Client: The target is a nitroreductase family deazaflavin-dependent oxidoreductase from Actinomycetes.

Target sequence: MRRVYGVKRWLYRGDRPNAVARTLNRFWSARFGSGGRLARTRDVELIVTGRSSGRSLAFPIVLADINDTWYAVSMLGANANWVRNVRAAGGAATIRHGQSWDVHLAEVPVPQRAPILKRYLDVAPGARPHVPVDRSEPVEAFVPIAADFPVFRVDGCAPEAPHH

Starting minibinder: QRRLSDEEMAAFVHSADFLALYNRMMDAIEAYYERNPGADDDADRAFLAELAAFLREEFPKYPGIDPDGVEEFVRAL

Predicted structure:
């Protein structure tokens, strides 16, 4: 049975975040929320419950696309805060780009990551200095490093995939 | 310090150096609540001041980070 995570959690989440969460959410909303000016559909906020705070935390990410499917990639590896929070939440998250979508992030097995990592470097210039393989290399060059970079498939309703 | 354009801010928040620093800040937030499960708004505001100081002290260690972007972010704390 498919679990519809975000709908139920969203309906029962507290609307009284602590002052730290309120301050961060105010900044992101003012710069990138419903009135935000992110030019590309792939430039999103990933919102996930903090494993220690219990509050919704927003992380700016760039989604990679393959065959009209969105993928979230951690350029910081498995120790990234959002990766640990997503894993602790069982994959439950929200993606925001103007609108919000409750999604499930399904972890992609290591053998399937290489083409996604190569695509990610193509669409996320900010990640290029952090990943030790150049985007011009063939997909096979990404295989030896694939285990270092968690990849999650975005399942559920999501923004329309880019066409370029 | 100047306010970044929307395009400059988008490039800043998606840069590897900012995201590495942001990740450390988020880890500090999680650790704060582990140590202070009963924190009230006054404790949180004091902690936000500590986060601002942390960001200002640490960002020069990231050569690719835009200092105007850091200051704009820190002012919002």

Consultant: All structures and outcomes here are computational predictions, judged at the binding interface, rather than measurements.

Client: What does F73→V do in the binder's fourth helix?

Consultant: It comes out about level in the prediction, so the starting design remains the current lead. Phenylalanine touches the target's L24 and F27; the smaller valine keeps only F27, at no evident cost.

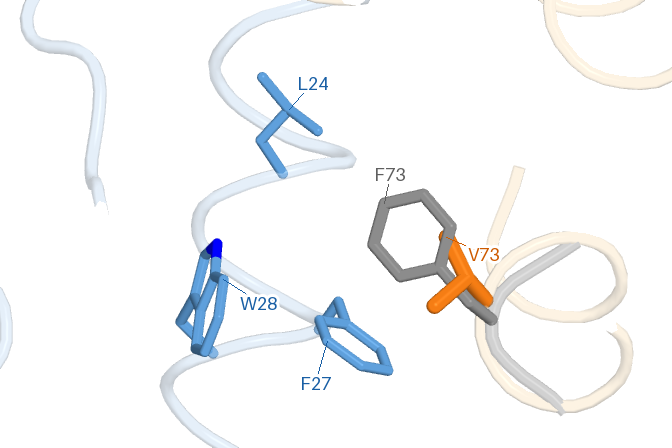
F73→V beside target L24, F27 and W28, with the old side chain gray, the new one orange and target residues blue. The close-ups each come from a single predicted structure, whose polar contacts are dashed; only those that persist from model to model count as bonds in the text.

Client: And S15→L, in the loop after helix 1?

Consultant: That candidate falls far behind. Serine only grazes the target's G126, yet with leucine the binder cannot be placed reliably. The turn may need a small or polar residue.

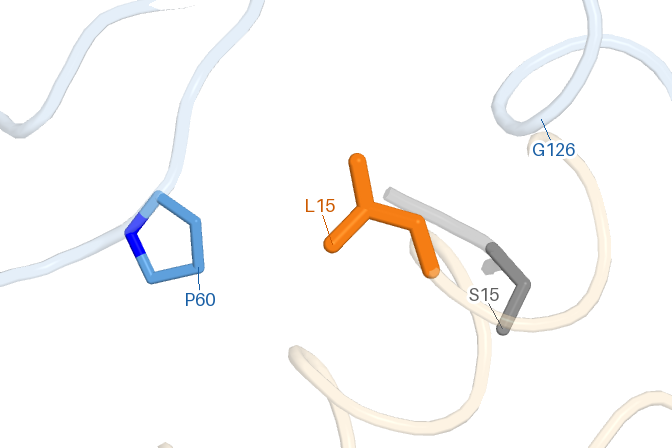
S15→L laid onto the earlier pose, near target P60 and G126.

Client: What about L4→Q, in the opening loop?

Consultant: It comes out far behind, with no dependable binding pose. Leucine only brushes the target's R31, so the contacts do not explain the drop.

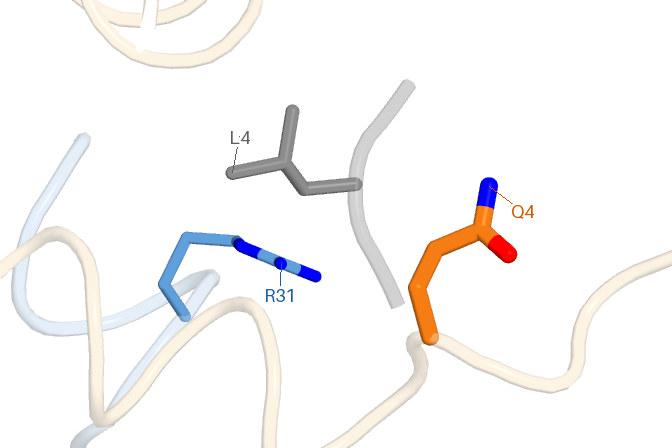
L4→Q laid onto the earlier pose, near target R31.

Client: How does H14→F in helix 1 fare?

Consultant: It comes out far ahead in the prediction and becomes the current lead. Phenylalanine keeps histidine's contacts with target D43, P60, I61 and V62 and adds L38. A nonpolar ring probably suits this largely hydrophobic patch better, even though binder N23 loses target A80 and binder E30 loses its hydrogen bond to target N85.

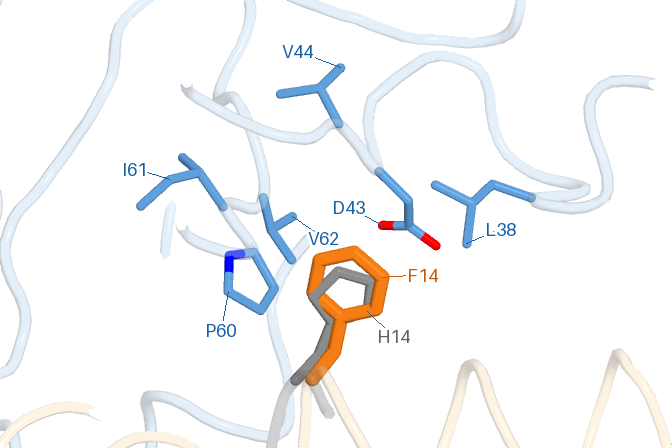
H14→F among target L38, D43, P60, I61 and V62.

Client: Suppose A20→Q and M26→L go into helix 2 together?

Consultant: The pair comes out ahead, and both edits are carried forward. Alanine scarcely reaches the target's H130, whereas glutamine lies against it and forms a hydrogen bond. Leucine retains methionine's contacts with target F59 and N81 but gives up L57. The new bond may help, but neither edit is tested alone.

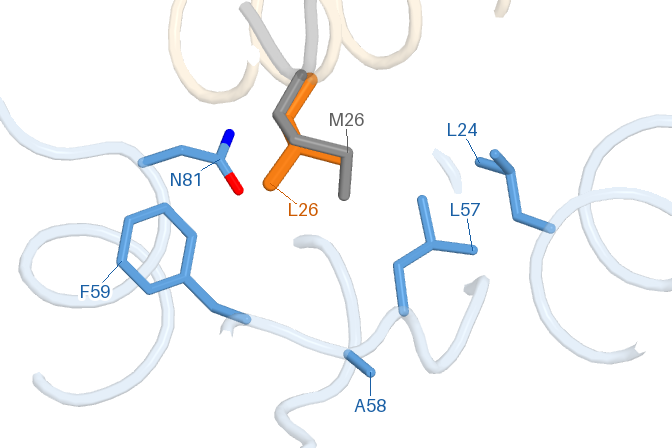
M26→L near target L57, F59 and N81.

Client: What of F73→Y in helix 4?

Consultant: The prediction puts it behind the current lead. Tyrosine holds target F27 and loses L24. Valine lost that contact harmlessly in the starting design, so this alone is no explanation.

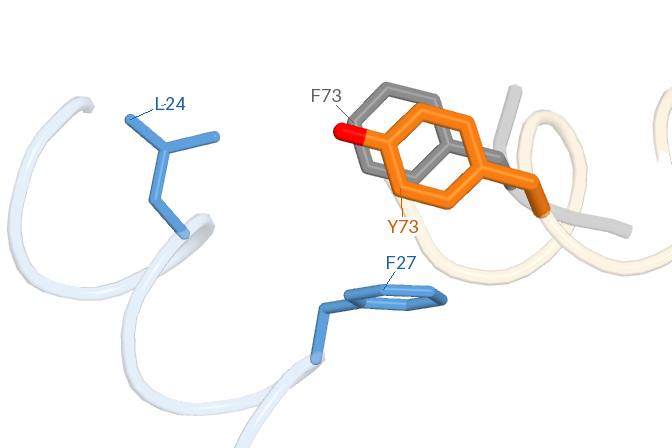
F73→Y beside target L24 and F27.

Client: And D6→Y in helix 1?

Consultant: This candidate lands far behind. Aspartate forms a salt bridge with the target's R31, while neutral tyrosine merely skims target A30 and L38. Losing the charge pair is the likely cost.

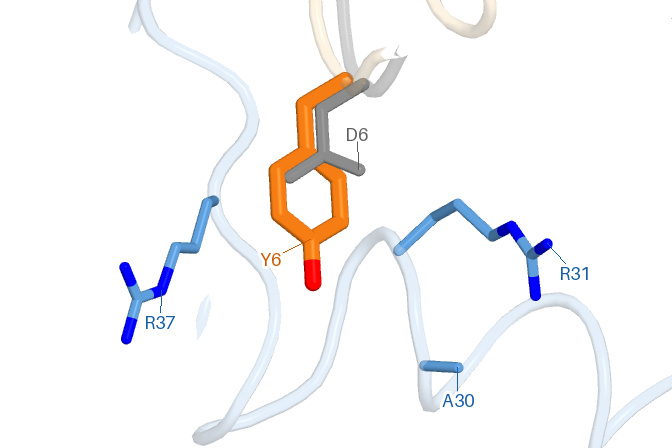
D6→Y near target A30, R31 and R37.

Client: What happens with L48→D in helix 3?

Consultant: It comes out behind. Leucine rests against target V20 and T23; aspartate keeps only V20. Binder D41 also loses its salt bridge to target R22, and binder D44 its hydrogen bond to the backbone of target A19. A charge on this fairly nonpolar surface seems to unsettle its neighbors.

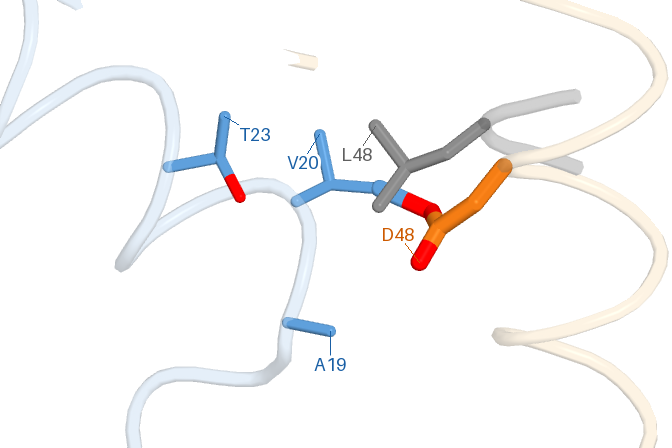
L48→D beside target A19, V20 and T23.

Client: How about Y33→M in helix 2?

Consultant: It ends up far behind in the prediction. Tyrosine hydrogen-bonds to target N18 and also meets V20, S53 and R55, while methionine yields no trustworthy pose. A flexible chain probably cannot replace the broad ring.

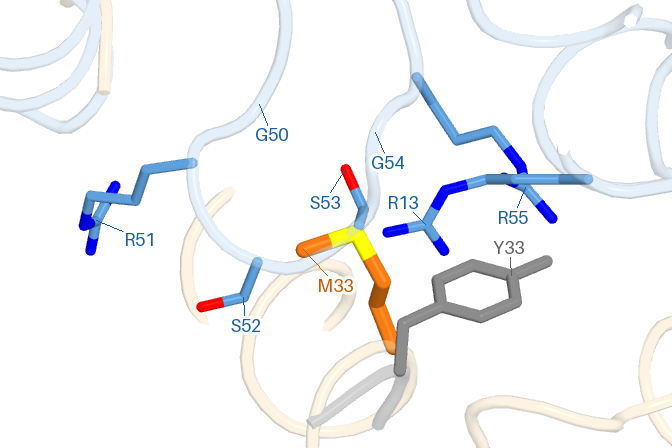
Y33→M laid onto the earlier pose, near target S52, S53 and R55.

Client: And F14→Y in helix 1 with E30→R in helix 2?

Consultant: Together they come out far behind, and the binder shifts. Position 14 leaves the patch around target P60 for R40. Position 30 trades hydrogen bonds with target S52 and S53 for contact with W10. The added hydroxyl, the reversed charge or both could be responsible.

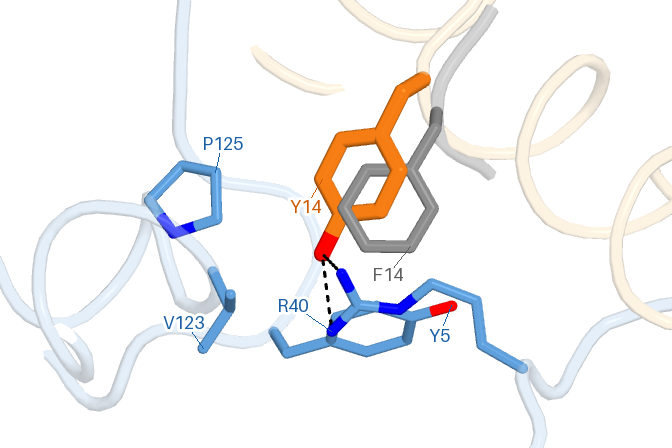
F14→Y near target Y5, R40, V123 and P125, with the old binder laid onto the new pose.

Client: What does F73→M do in helix 4?

Consultant: It falls behind. Methionine keeps target F27 and exchanges L24 for W28, while binder M9 loses its own contact with F27. That disturbance may outweigh the new contact.

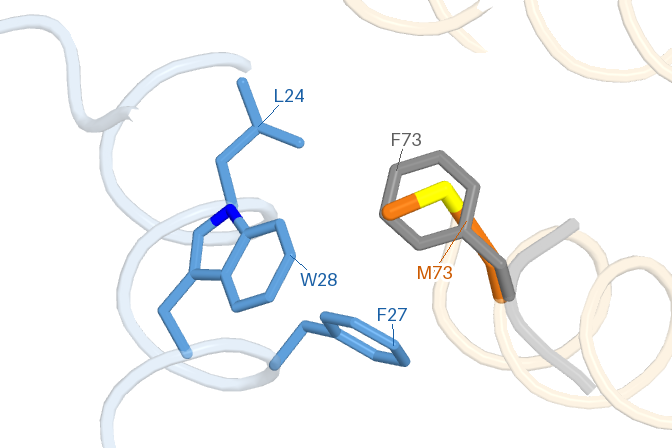
F73→M beside target L24, F27 and W28.

Client: And M25→W in helix 2?

Consultant: This one also comes out behind. Both side chains touch target L24, but with tryptophan, binder F73 loses L24 and new contacts appear with target A19 and T23. The extra bulk may rearrange the packing unhelpfully.

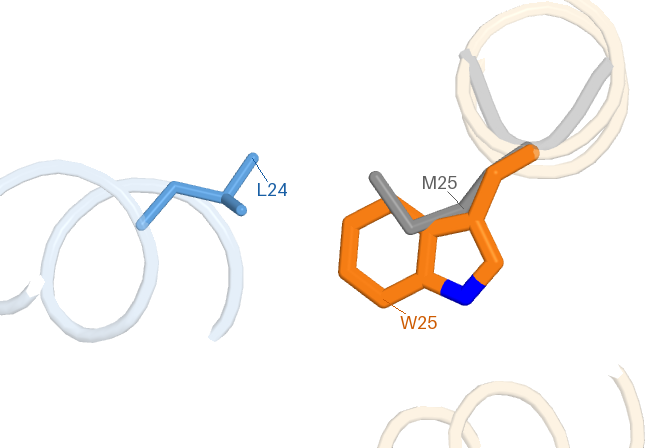
M25→W beside target L24.

Client: What if Y33→M and F73→M are combined?

Consultant: The prediction leaves that candidate far behind. The binder moves, and neither methionine holds a lasting contact, abandoning the rings' sites around target N18 and F27. This fits the setback from each edit alone.

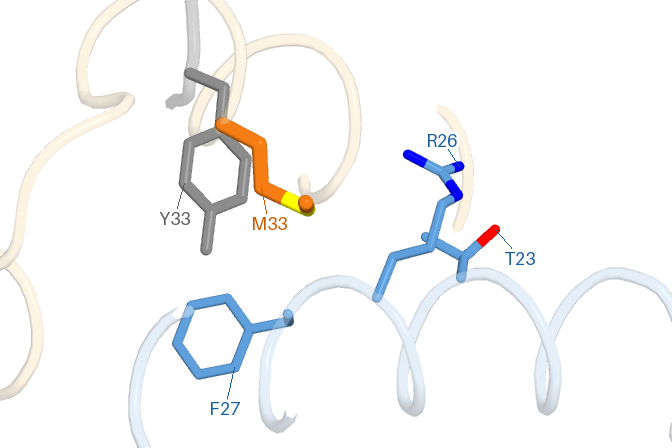
Y33→M near target T23, R26 and F27, with the old binder laid onto the new pose.

Client: How do M25→R and E34→V, both in helix 2, fare?

Consultant: They come out far behind, with no reliable placement. Methionine had touched target L24, and glutamate target S52. A charge beside leucine is plausibly unfavorable, but the two effects cannot be separated.

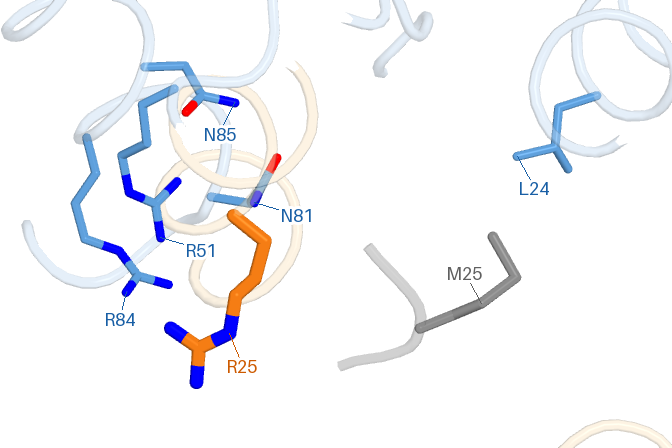
M25→R laid onto the earlier pose, with target L24, R51, N81 and R84.

Client: What about Y33→W in helix 2?

Consultant: It comes out ahead in the prediction and becomes the current lead. Tryptophan keeps contact with target N18, V20, S53 and R55 and adds A21 and L57. The larger ring apparently more than repays the loss of tyrosine's hydrogen bond to N18 and of binder E30's bonds to the backbone of target S52 and S53.

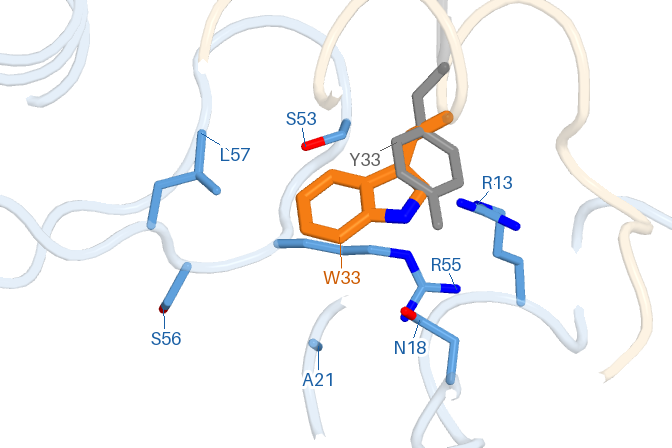
Y33→W among target N18, A21, S53, R55 and L57.

Client: And Y32→F in helix 2 with E72→Q in helix 4?

Consultant: That pair drops far behind, without a credible pose. Tyrosine hardly meets target V20, whereas glutamate forms a salt bridge with target R31. Removing the charge is a reasonable suspect, though neither edit is isolated.

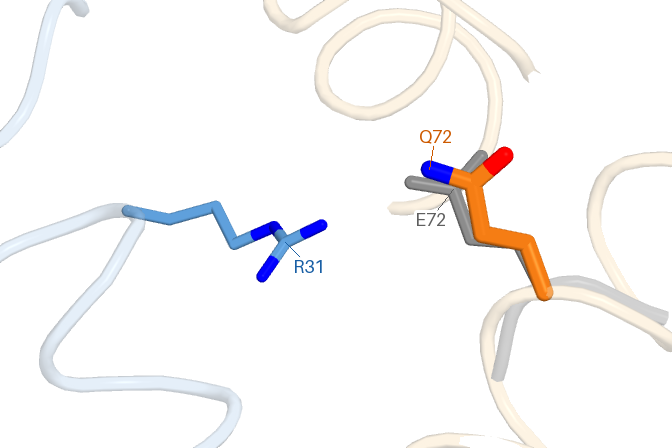
E72→Q laid onto the earlier pose, near target R31.

Client: What does E34→Q in helix 2 do?

Consultant: It comes out far behind, and the binder's position becomes uncertain. Glutamate only brushes target S52 in the current lead, so its charge may matter in a way the contacts do not reveal.

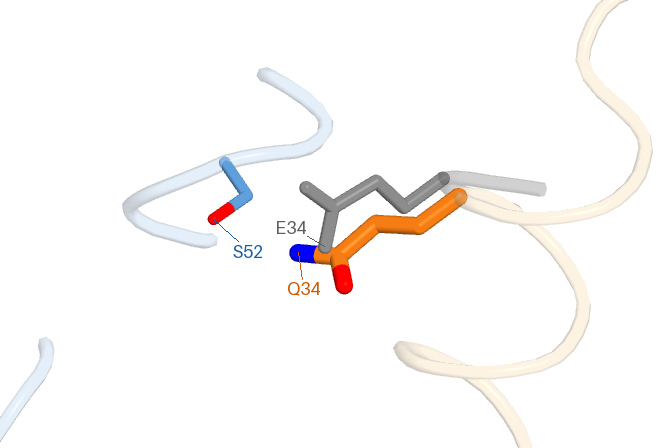
E34→Q laid onto the earlier pose, near target S52.

Client: Which design is best overall?

Consultant: The one carrying H14→F, A20→Q, M26→L and Y33→W. It comes out far ahead of the start, with a confidently predicted interface.

Its sequence: QRRLSDEEMAAFVFSADFLQLYNRMLDAIEAYWERNPGADDDADRAFLAELAAFLREEFPKYPGIDPDGVEEFVRAL

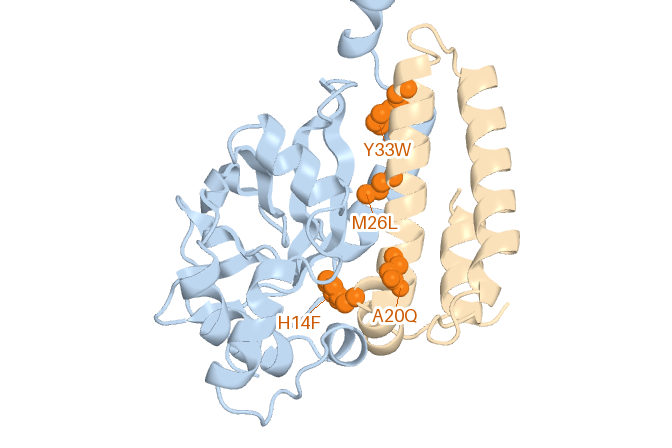
The whole final complex, with the target pale blue, the binder pale orange and side chains that differ from the start as orange spheres.

Client: So what does this target want from a binder?

Consultant: The predictions favor aromatic rings at two binder positions: phenylalanine at 14, against target P60, I61 and V62, and tryptophan at 33, spanning target N18, V20 and L57. Between them, binder Q20, Y22 and D27 hydrogen-bond to target H130, W28 and N81 respectively, though Q20 is supported only together with L26, and the other two are untested.

They also favor nonpolar leucine at binder position 48, against target V20 and T23, and acidic side chains facing the target's arginines. In the final design, binder D6 pairs with target R37 rather than its original partner R31, while binder E72 pairs with R31.

The predictions argue against removing the charge at binder position 6 or 34, adding one at 48, or using methionine at 33, tryptophan at 25, or tyrosine or methionine at 73. They favor keeping the binder's loop residues L4 and S15 too: a residue that hardly meets the target is not necessarily free to change.